Designing a minibinder against the antitoxin HicB

The surface of HicB that this minibinder covered had two parts: a set of strands with their neighbouring loops, and a nearby helix. Both offered hydrophobic side chains, bordered by acidic ones. HicB is the antitoxin of a bacterial toxin-antitoxin pair.

The target sequence was: MISLKYPFNIEPGDSHGFIAQFVDIEEAFTCGETIEECLHNAEEVLTAMLEIRLENNEPIPLPSNQNSKYKVAPSVAVQAALLIRIAKDETRKNTSDLARAMGVTWPVADKLTNPRHFPSLRQLDKAARALGKRLTVSFD

The 72-residue starting binder was: MSLFDRDYSGISPELALKIRVYQRQARALVEKKLRSPRILEYFGEIGEGIEEELPPEQRAQFERDRLAVIEQ

Backbone model:
């Protein structure tokens, strides 16, 4: 099971508020007047930075397995795109291979790692099966 | 002197906090060589928001500093 909860640290600002910094995604900083605001803003900045890395086909580290007080997952759209990318890397399938295994066109397969084109659950399930994975869903 | 080192006086604590975070983000972008059009657009949008909150006499210097980071 792959955890997509990224650890981050919160520190007080010099004279006001709090600053959050992600351990694994160095450009992901945010702030807030309260810790609660920082928690909310942390999800947003993580989502934005991972969207950009996905869009640019840049390396994305898995979350550090550090004993951190604070962790957050990115948006569900980013999570879906990350899972497909990780499974593609593990099976060494390129986009053409995935499209063929799914029985879809190249553009349909390519969009699965683009978080701005959030797939249907049917498409995501189909992609997971083609990559030798089982998609399961749950609420916390 | 550069964006990373510049102090801004006569501003609210909330704006000072935003600038501190912006400076840290800028340093990370330079050190990791993150220069795609999308990341630079994101950084620019945050910077423009900060400029609107700065006293007029400090806006031109802030703009010059952040553009120097972008133009590398």
């Amino acid at each position: 099971m792959i955890s997509l909860k990224y650890p981050f640290n919160i520190e007080p600002g010099d004279s006001h508020g709090f600053i959050a910094q992600f351990v694994d995604i160095e450009e992901a900083f945010t702030c807030g007047e309260t810790i609660e605001e920082c928690l909310h803003n942390a999800e947003e900045v993580l989502t934005a930075m991972l969207e950009i890395r996905l869009e640019n086909n840049e390396p994305i580290p898995l979350p550090s397995n550090q004993n951190s007080k604070y962790k957050v997952a990115p948006s569900v759209a980013v999570q879906a795109a990350l899972l497909i990318r990780i499974a593609k890397d593990e099976t060494r399938k390129n986009t053409s291979d995935l499209a063929r295994a799914m029985g879809v066109t190249w553009p349909v397969a390519d969009k699965l790692t683009n978080p701005r084109h959030f797939p249907s659950l049917r498409q995501l399930d189909k992609a997971a099966r083609a990559l030798g994975k089982r998609l399961t869903v749950s609420f916390d | 002197m550069s964006l990373f080192d510049r102090d801004y006086s006569g501003i609210s604590p909330e704006l000072a906090l935003k600038i501190r975070v912006y400076q840290r983000q800028a340093r990370a972008l330079v050190e990791k060589k993150l220069r795609s059009p999308r990341i630079l657009e994101y950084f620019g949008e945050i910077g423009e928001g900060i400029e609107e909150e700065l006293p007029p006499e400090q806006r031109a210097q802030f703009e010059r500093d952040r553009l120097a980071v972008i133009e590398q």

All structures and binding outcomes here were computational predictions, and none was measured in an experiment.

In the starting model, the binder's first helix lay over the strands, where its Leu17, Val21 and Arg24 together covered target Ile19, Phe29 and Cys31. Arg24 also formed a salt bridge with target Glu11. From the binder's second helix, Ile39 and Tyr42 rested against target Met49 and Ile52. Each step applied swaps to the best design so far, called the parent.

Step 1 combined A28F and I39L, and predicted binding was much weaker. Binder Ala28 had only grazed target Glu26, Glu27 and Phe29, while Ile39 had leaned on the target helix. The variant could not be placed reliably, so there were no new contacts to inspect. A phenylalanine ring may have needed more room than the alanine site offered.

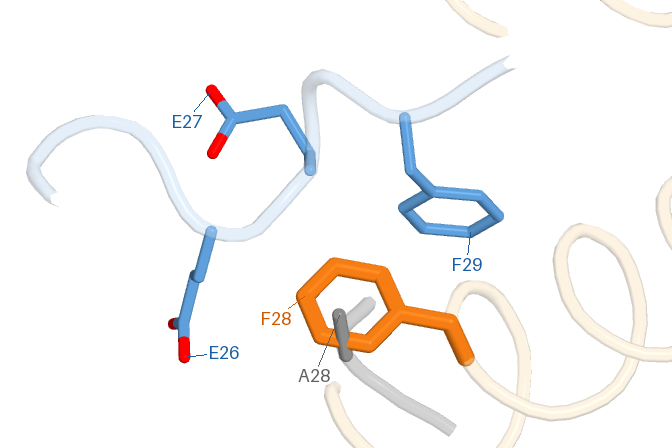
The A28F swap near target Glu26, Glu27 and Phe29, with the old side chain in gray, the new one in orange and target residues in blue. Dashes in these pictures mark polar contacts in a single prediction; some don't hold up in repeat predictions, and the text doesn't count them.

Step 2 paired R20E with I39L, and predicted affinity was much higher. Binder Arg20 had touched target Ile19. Glu20 kept that contact, reached target Gly13 and Asp14, and made a hydrogen bond to the Asp14 backbone, which plausibly outweighed the cost of bringing two acids together. Binder Leu39 stayed on target Met49 but exchanged Ile52 for Glu27, and binder Arg24 gained target Ile19. Neither swap was tested alone, and both passed into the new parent.

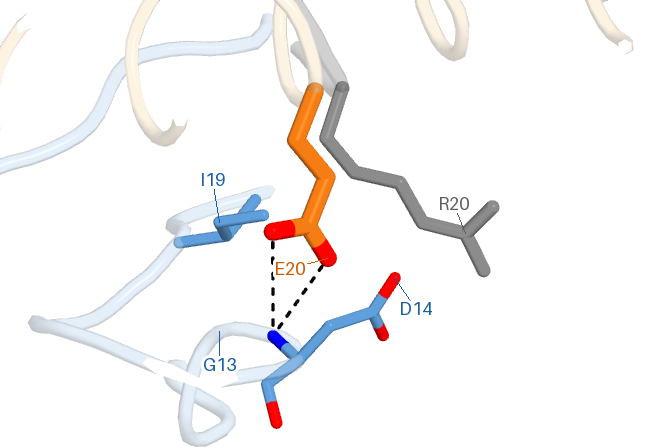
R20E beside target Gly13, Asp14 and Ile19.

Step 3, A28F with D65L, was strongly disfavored by the calculation. In the parent, binder Ala28 sat against target Phe29, while Asp65, on the binder's third helix, had no lasting contact. Again no dependable binding arrangement emerged. With A28F common to both failures, crowding at that position was the likeliest explanation.

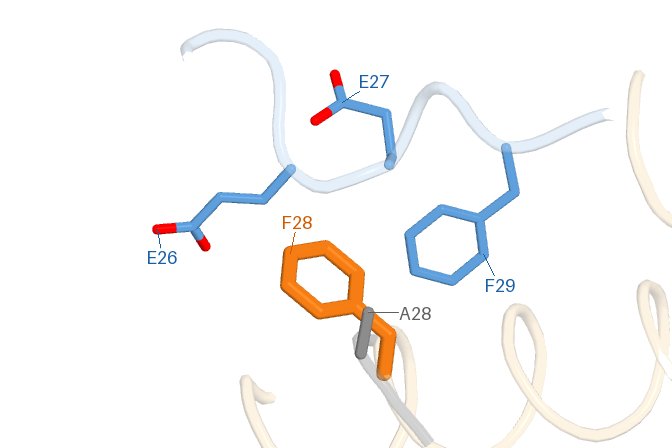
A28F with target Glu26, Glu27 and Phe29.

Step 4 introduced E14I and E20I, and the modelled interaction got much weaker. Binder Ile14 still touched target Glu33 and removed the like-charge pairing there. Binder Ile20, however, only brushed target Asp14 and Ile19, and its hydrocarbon side chain could not make the backbone hydrogen bond. That loss may have loosened the wider fit, since binder Leu17, Ala28 and Ser36 also lost their respective contacts with target His16, Phe29 and Glu58.

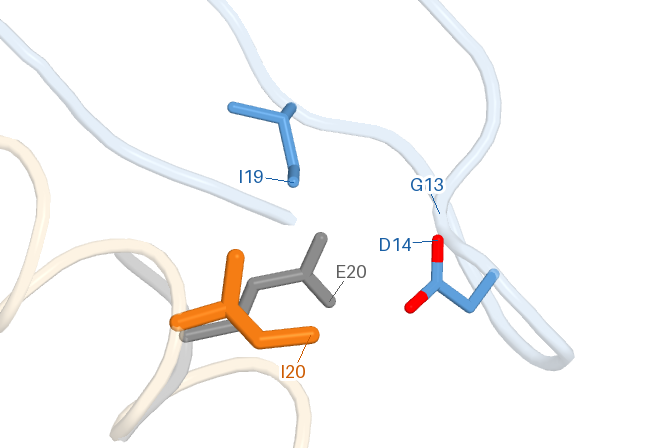
E20I next to target Gly13, Asp14 and Ile19.

In step 5, P13H, L34Q and S36I together lowered predicted affinity. Binder His13 met target His16 as proline had. In the binder's loop, Gln34 only skimmed target Glu27 and Arg53, where leucine had rested on Glu27, and Ile36 replaced serine's hydrogen bonds to target Asn56 and Glu58 with simple packing. A poorer match in this loop may have outweighed gains such as a salt bridge from binder Lys32 to target Glu26.

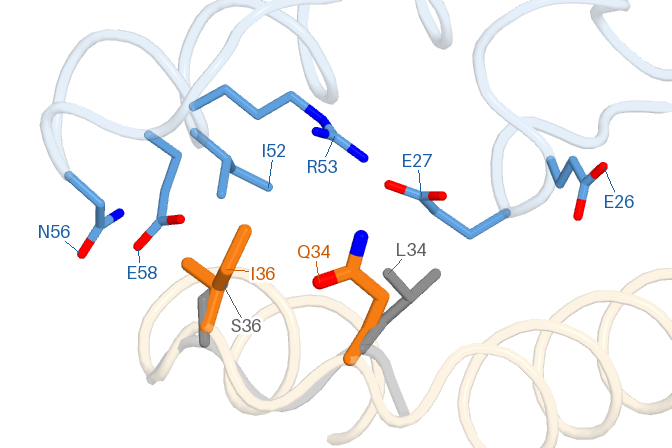
S36I and L34Q among target Glu26, Glu27, Ile52, Arg53, Asn56 and Glu58.

Step 6 made P13E, L17A and R24N, and the variant underperformed badly in silico. Binder Pro13 had touched target His16, Leu17 had spanned target His16, Gly17, Ile19 and Cys31, and Arg24 had paired with target Glu11. No trustworthy complex was predicted. Shortening the leucine and removing the arginine's charge probably stripped away much of the first helix's grip.

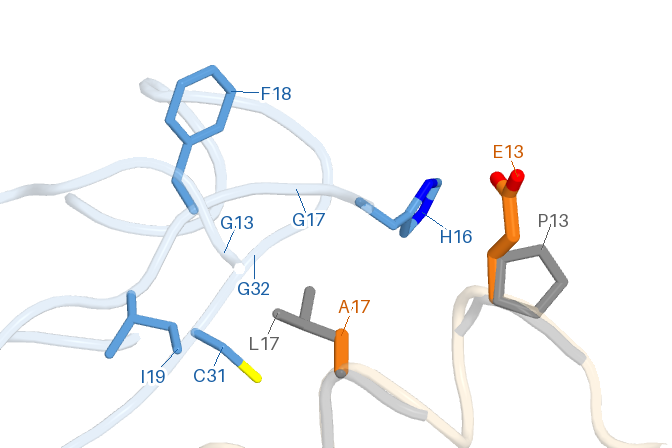
L17A and P13E, with the variant laid onto the parent's pose, near target Gly13, His16, Ile19 and Cys31.

Step 7 tried L17M and L39I, giving much weaker predicted binding. Binder Met17 reached target Gly32 but let go of Ile19. Binder Ile39 returned to target Ile52 and left Glu27 and Met49. Glu20, Arg24 and Ala28 in the binder each lost a contact too. Both swaps preserved hydrophobic character, which suggested that side-chain shape mattered as well.

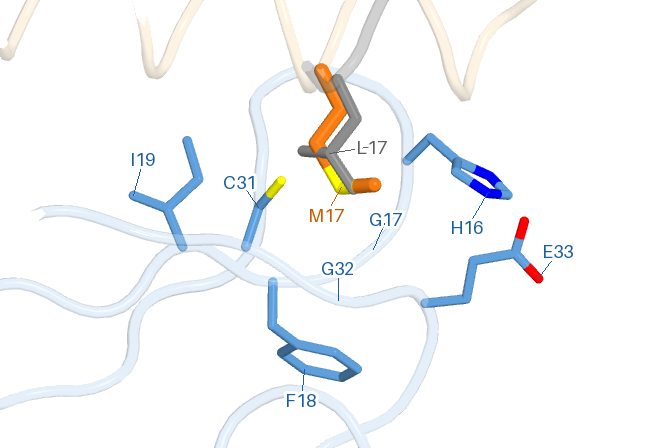
L17M with target His16, Gly17, Ile19, Cys31 and Gly32.

With R24V, S36H and Y42W in step 8, predicted affinity fell steeply. These binder positions had supplied the salt bridge to target Glu11, hydrogen bonds to target Asn56 and Glu58, and a ring against target Met49 and Ile52. Valine cannot form a salt bridge, and the other replacements added bulk, but the variant's placement was too uncertain to show which mattered.

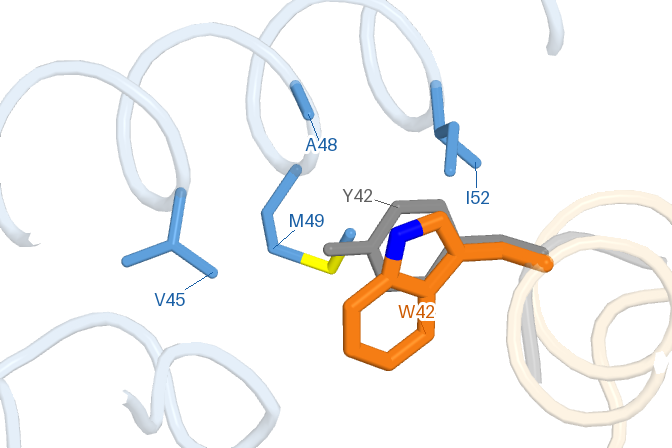
Y42W beside target Val45, Ala48, Met49 and Ile52.

Step 9 brought in K32R, S36T and Y42F, and the calculation disfavored it. Each position changed partners. Binder residue 32 left target Glu26 for a salt bridge with Glu51, and binder Thr36 bonded to target Glu37 instead of Asn56 and Glu58. Binder Phe42 moved from the target helix to Ile19, Phe29 and Cys31 on the target strands. These chemically mild swaps apparently changed how the binder sat.

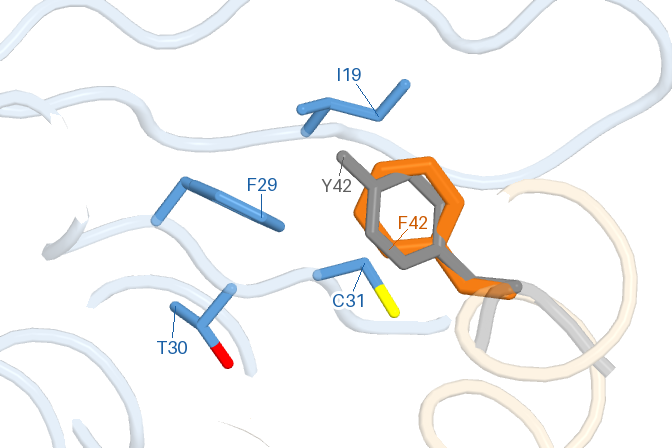
Y42F, with the old binder laid onto the new pose, near target Ile19, Phe29, Thr30 and Cys31.

Step 10 combined E14D, V21A and Y42R, and predicted binding was far weaker. Binder Glu14 had lain beside target Glu33, Val21 had covered target Ile19, Phe29, Thr30 and Cys31, and Tyr42 had met the target helix. The variant found no convincing position. Shrinking the valine and putting a charge by target Met49 and Ile52 may have undermined both hydrophobic patches at once.

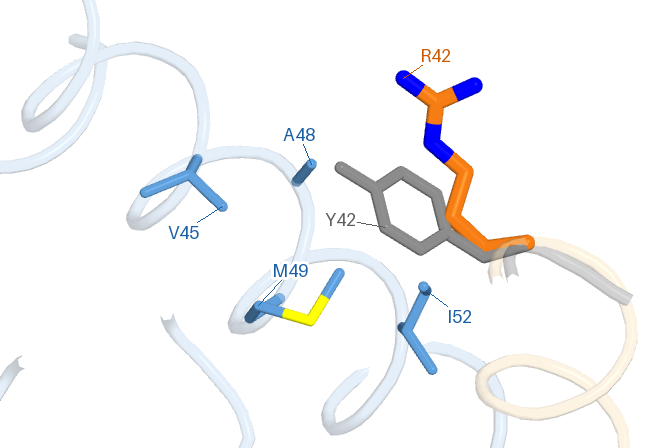
Y42R, with the variant laid onto the parent's pose, near target Val45, Ala48, Met49 and Ile52.

Step 11, V21M with P37T, underperformed the parent in silico. Binder Met21 retained target Phe29, Thr30 and Cys31 but lost Ile19, and binder Thr37 gave up proline's faint contact with target Asn56. Compact, branched valine seemed to fit the strands better than the longer methionine, although removing proline from the start of the second helix could also have contributed.

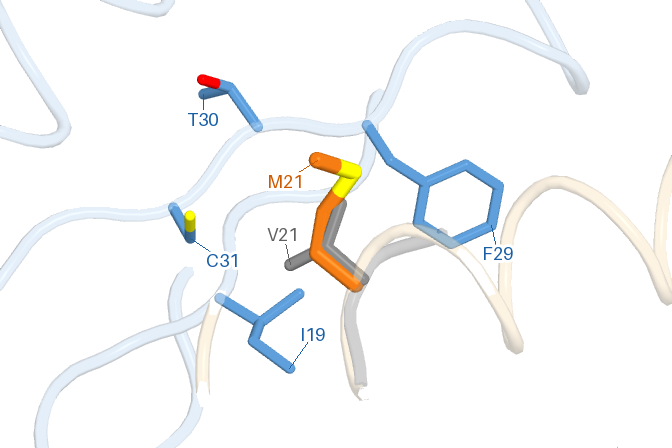
V21M against target Ile19, Phe29, Thr30 and Cys31.

Step 12 made L17F and L39V, and the modelled interaction weakened. The binder adopted a different pose, with its Phe17 on target Glu44, away from leucine's site around Ile19, and its Val39 on target Phe29 instead of Glu27 and Met49. The ring may have been too large for the original site, though the rearrangement made the swaps hard to separate.

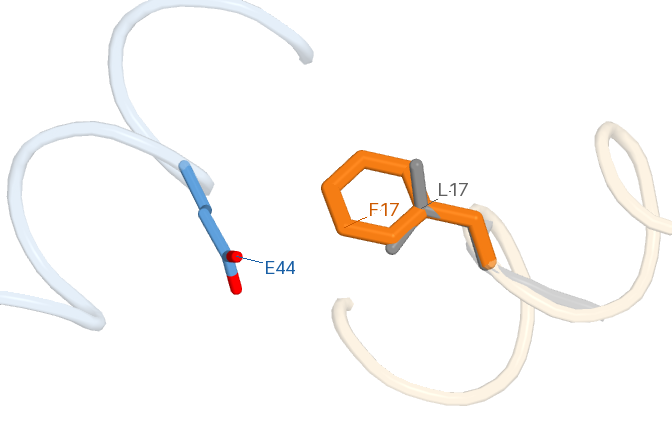
L17F, with the old binder laid onto the new pose, beside target Glu44.

In step 13, E14P and L29F gave much lower predicted affinity. Binder Pro14 still touched target Glu33, and Phe29 of the binder pressed on target Glu27, which leucine had hardly reached. Binder Leu39 shifted from target Glu27 to Ile52, and binder Ala28 lost the target's Phe29. These changes did not readily explain so large a drop. Proline, which lacks a backbone NH, may have disturbed the first helix.

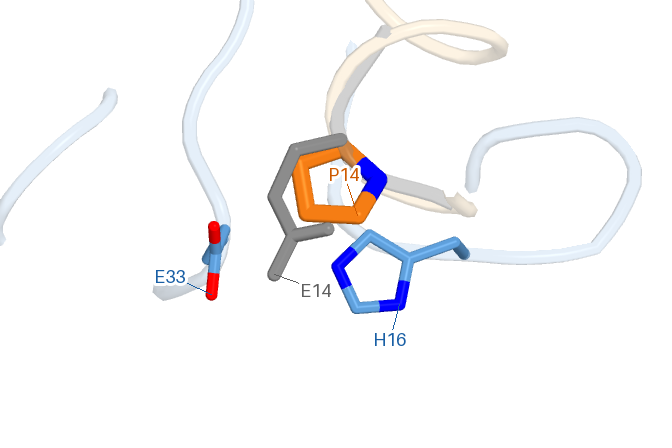
E14P near target His16 and Glu33.

Step 14 joined E14D to L39Y, and predicted binding was weaker. Binder Asp14 added a hydrogen bond to target His16 while remaining near acidic Glu33. Binder Tyr39 left target Glu27 and Met49 for Ile52 and a hydrogen bond with Glu58. Despite other gains, binder Glu20 lost target Gly13, Arg24 lost target Ile19, and Gln25 lost its bond to the target Glu27 backbone. The new contacts apparently did not make up for the old ones.

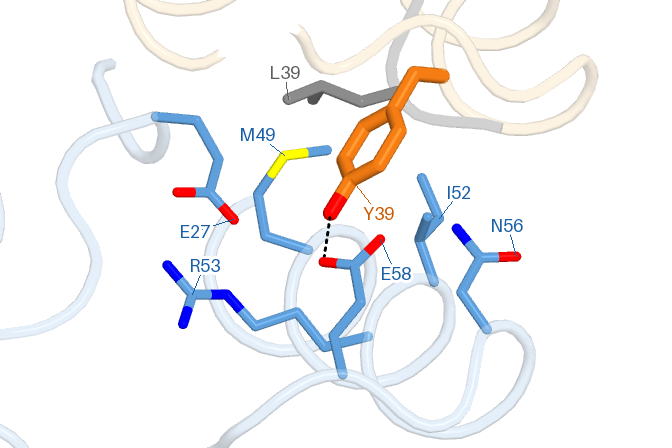
L39Y among target Glu27, Met49, Ile52, Arg53, Asn56 and Glu58.

Step 15 tested A28Q, R38Q and L39F, which the calculation heavily disfavored. Binder Gln28 added target Glu26 to its contact with Phe29, and binder Phe39 added target Ile52. Binder Gln38 made a hydrogen bond to target Asn56 but gave up arginine's salt bridge with Glu55, while binder Ser36 lost its bond to target Glu58. The polar losses or the added bulk could have been responsible.

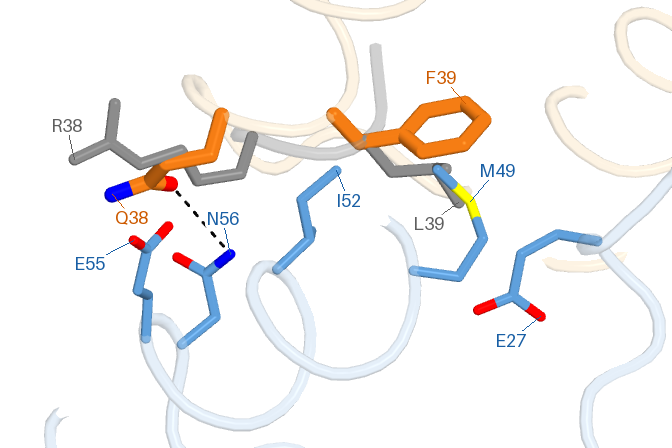
R38Q and L39F with target Glu27, Met49, Ile52, Glu55 and Asn56.

After E14V and E20D in step 16, the modelled interaction was much weaker. Binder Val14 remained against target Glu33. Binder Asp20 still touched target Ile19 and stayed close to the negative charge of Asp14, but lost the Gly13 contact and the backbone hydrogen bond. One carbon shorter than glutamate, it seemed to keep the repulsion without the compensating bond.

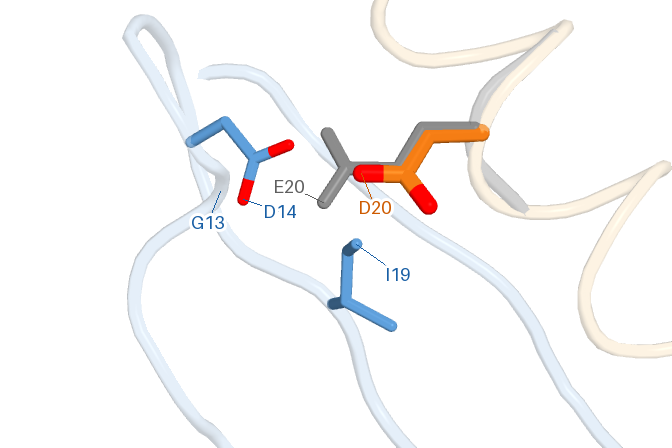
E20D beside target Gly13, Asp14 and Ile19.

Step 17 combined E20Q, L29I and R38L, and predicted binding was stronger. Binder Gln20 lost target Gly13 but kept the bond to the Asp14 backbone and added one to its side chain. A neutral amide has glutamate's reach and can also donate a hydrogen bond, which plausibly turned repulsion into attraction. Binder Leu38 lay against target Ile52, Glu55 and Asn56 without the former salt bridge, and binder Ile29 had no persistent contact. The gain belonged to the swaps jointly, and all three were kept.

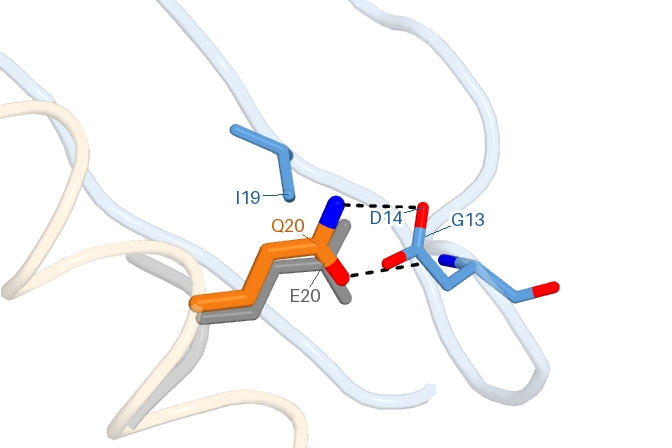
E20Q beside target Gly13, Asp14 and Ile19.

That variant was the best design overall. It differed from the start by R20Q, L29I, R38L and I39L, had a confidently modelled interface, and far outperformed the starting binder in silico.

Its sequence was: MSLFDRDYSGISPELALKIQVYQRQARAIVEKKLRSPLLLEYFGEIGEGIEEELPPEQRAQFERDRLAVIEQ

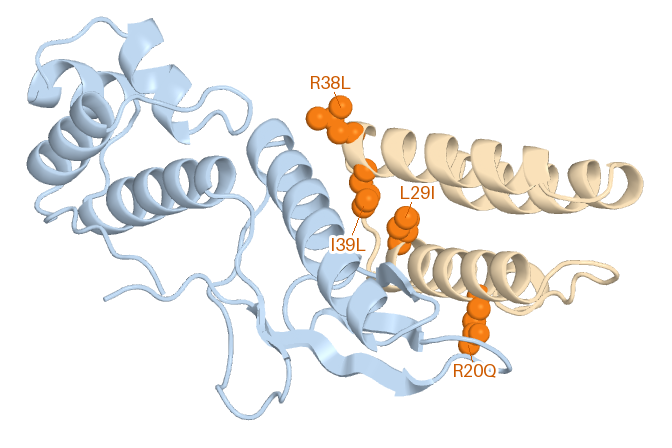
The final complex, with the target in pale blue, the binder in pale orange and side chains that differ from the start as orange spheres.

Because swaps always came in groups, the lessons for single positions remained inferences. On the target's strands, the predictions favored binder Leu17 and Val21 for a close hydrophobic fit, Arg24 to pair with target Glu11, and a small Ala28 against target Phe29. At binder position 20 they favored a polar side chain long enough to bond to the target Asp14 backbone, with glutamine in the best design. Along the target's helix, they favored binder Ser36 bonding to target Asn56, and binder Leu38, Leu39 and Tyr42 covering target Met49 and Ile52. The calculation disfavored designs that put bulk at binder position 28, a short or nonpolar residue at 20, or replacements for Leu17, Val21, Arg24, Ser36, Leu39 or Tyr42, even when the chemistry was similar.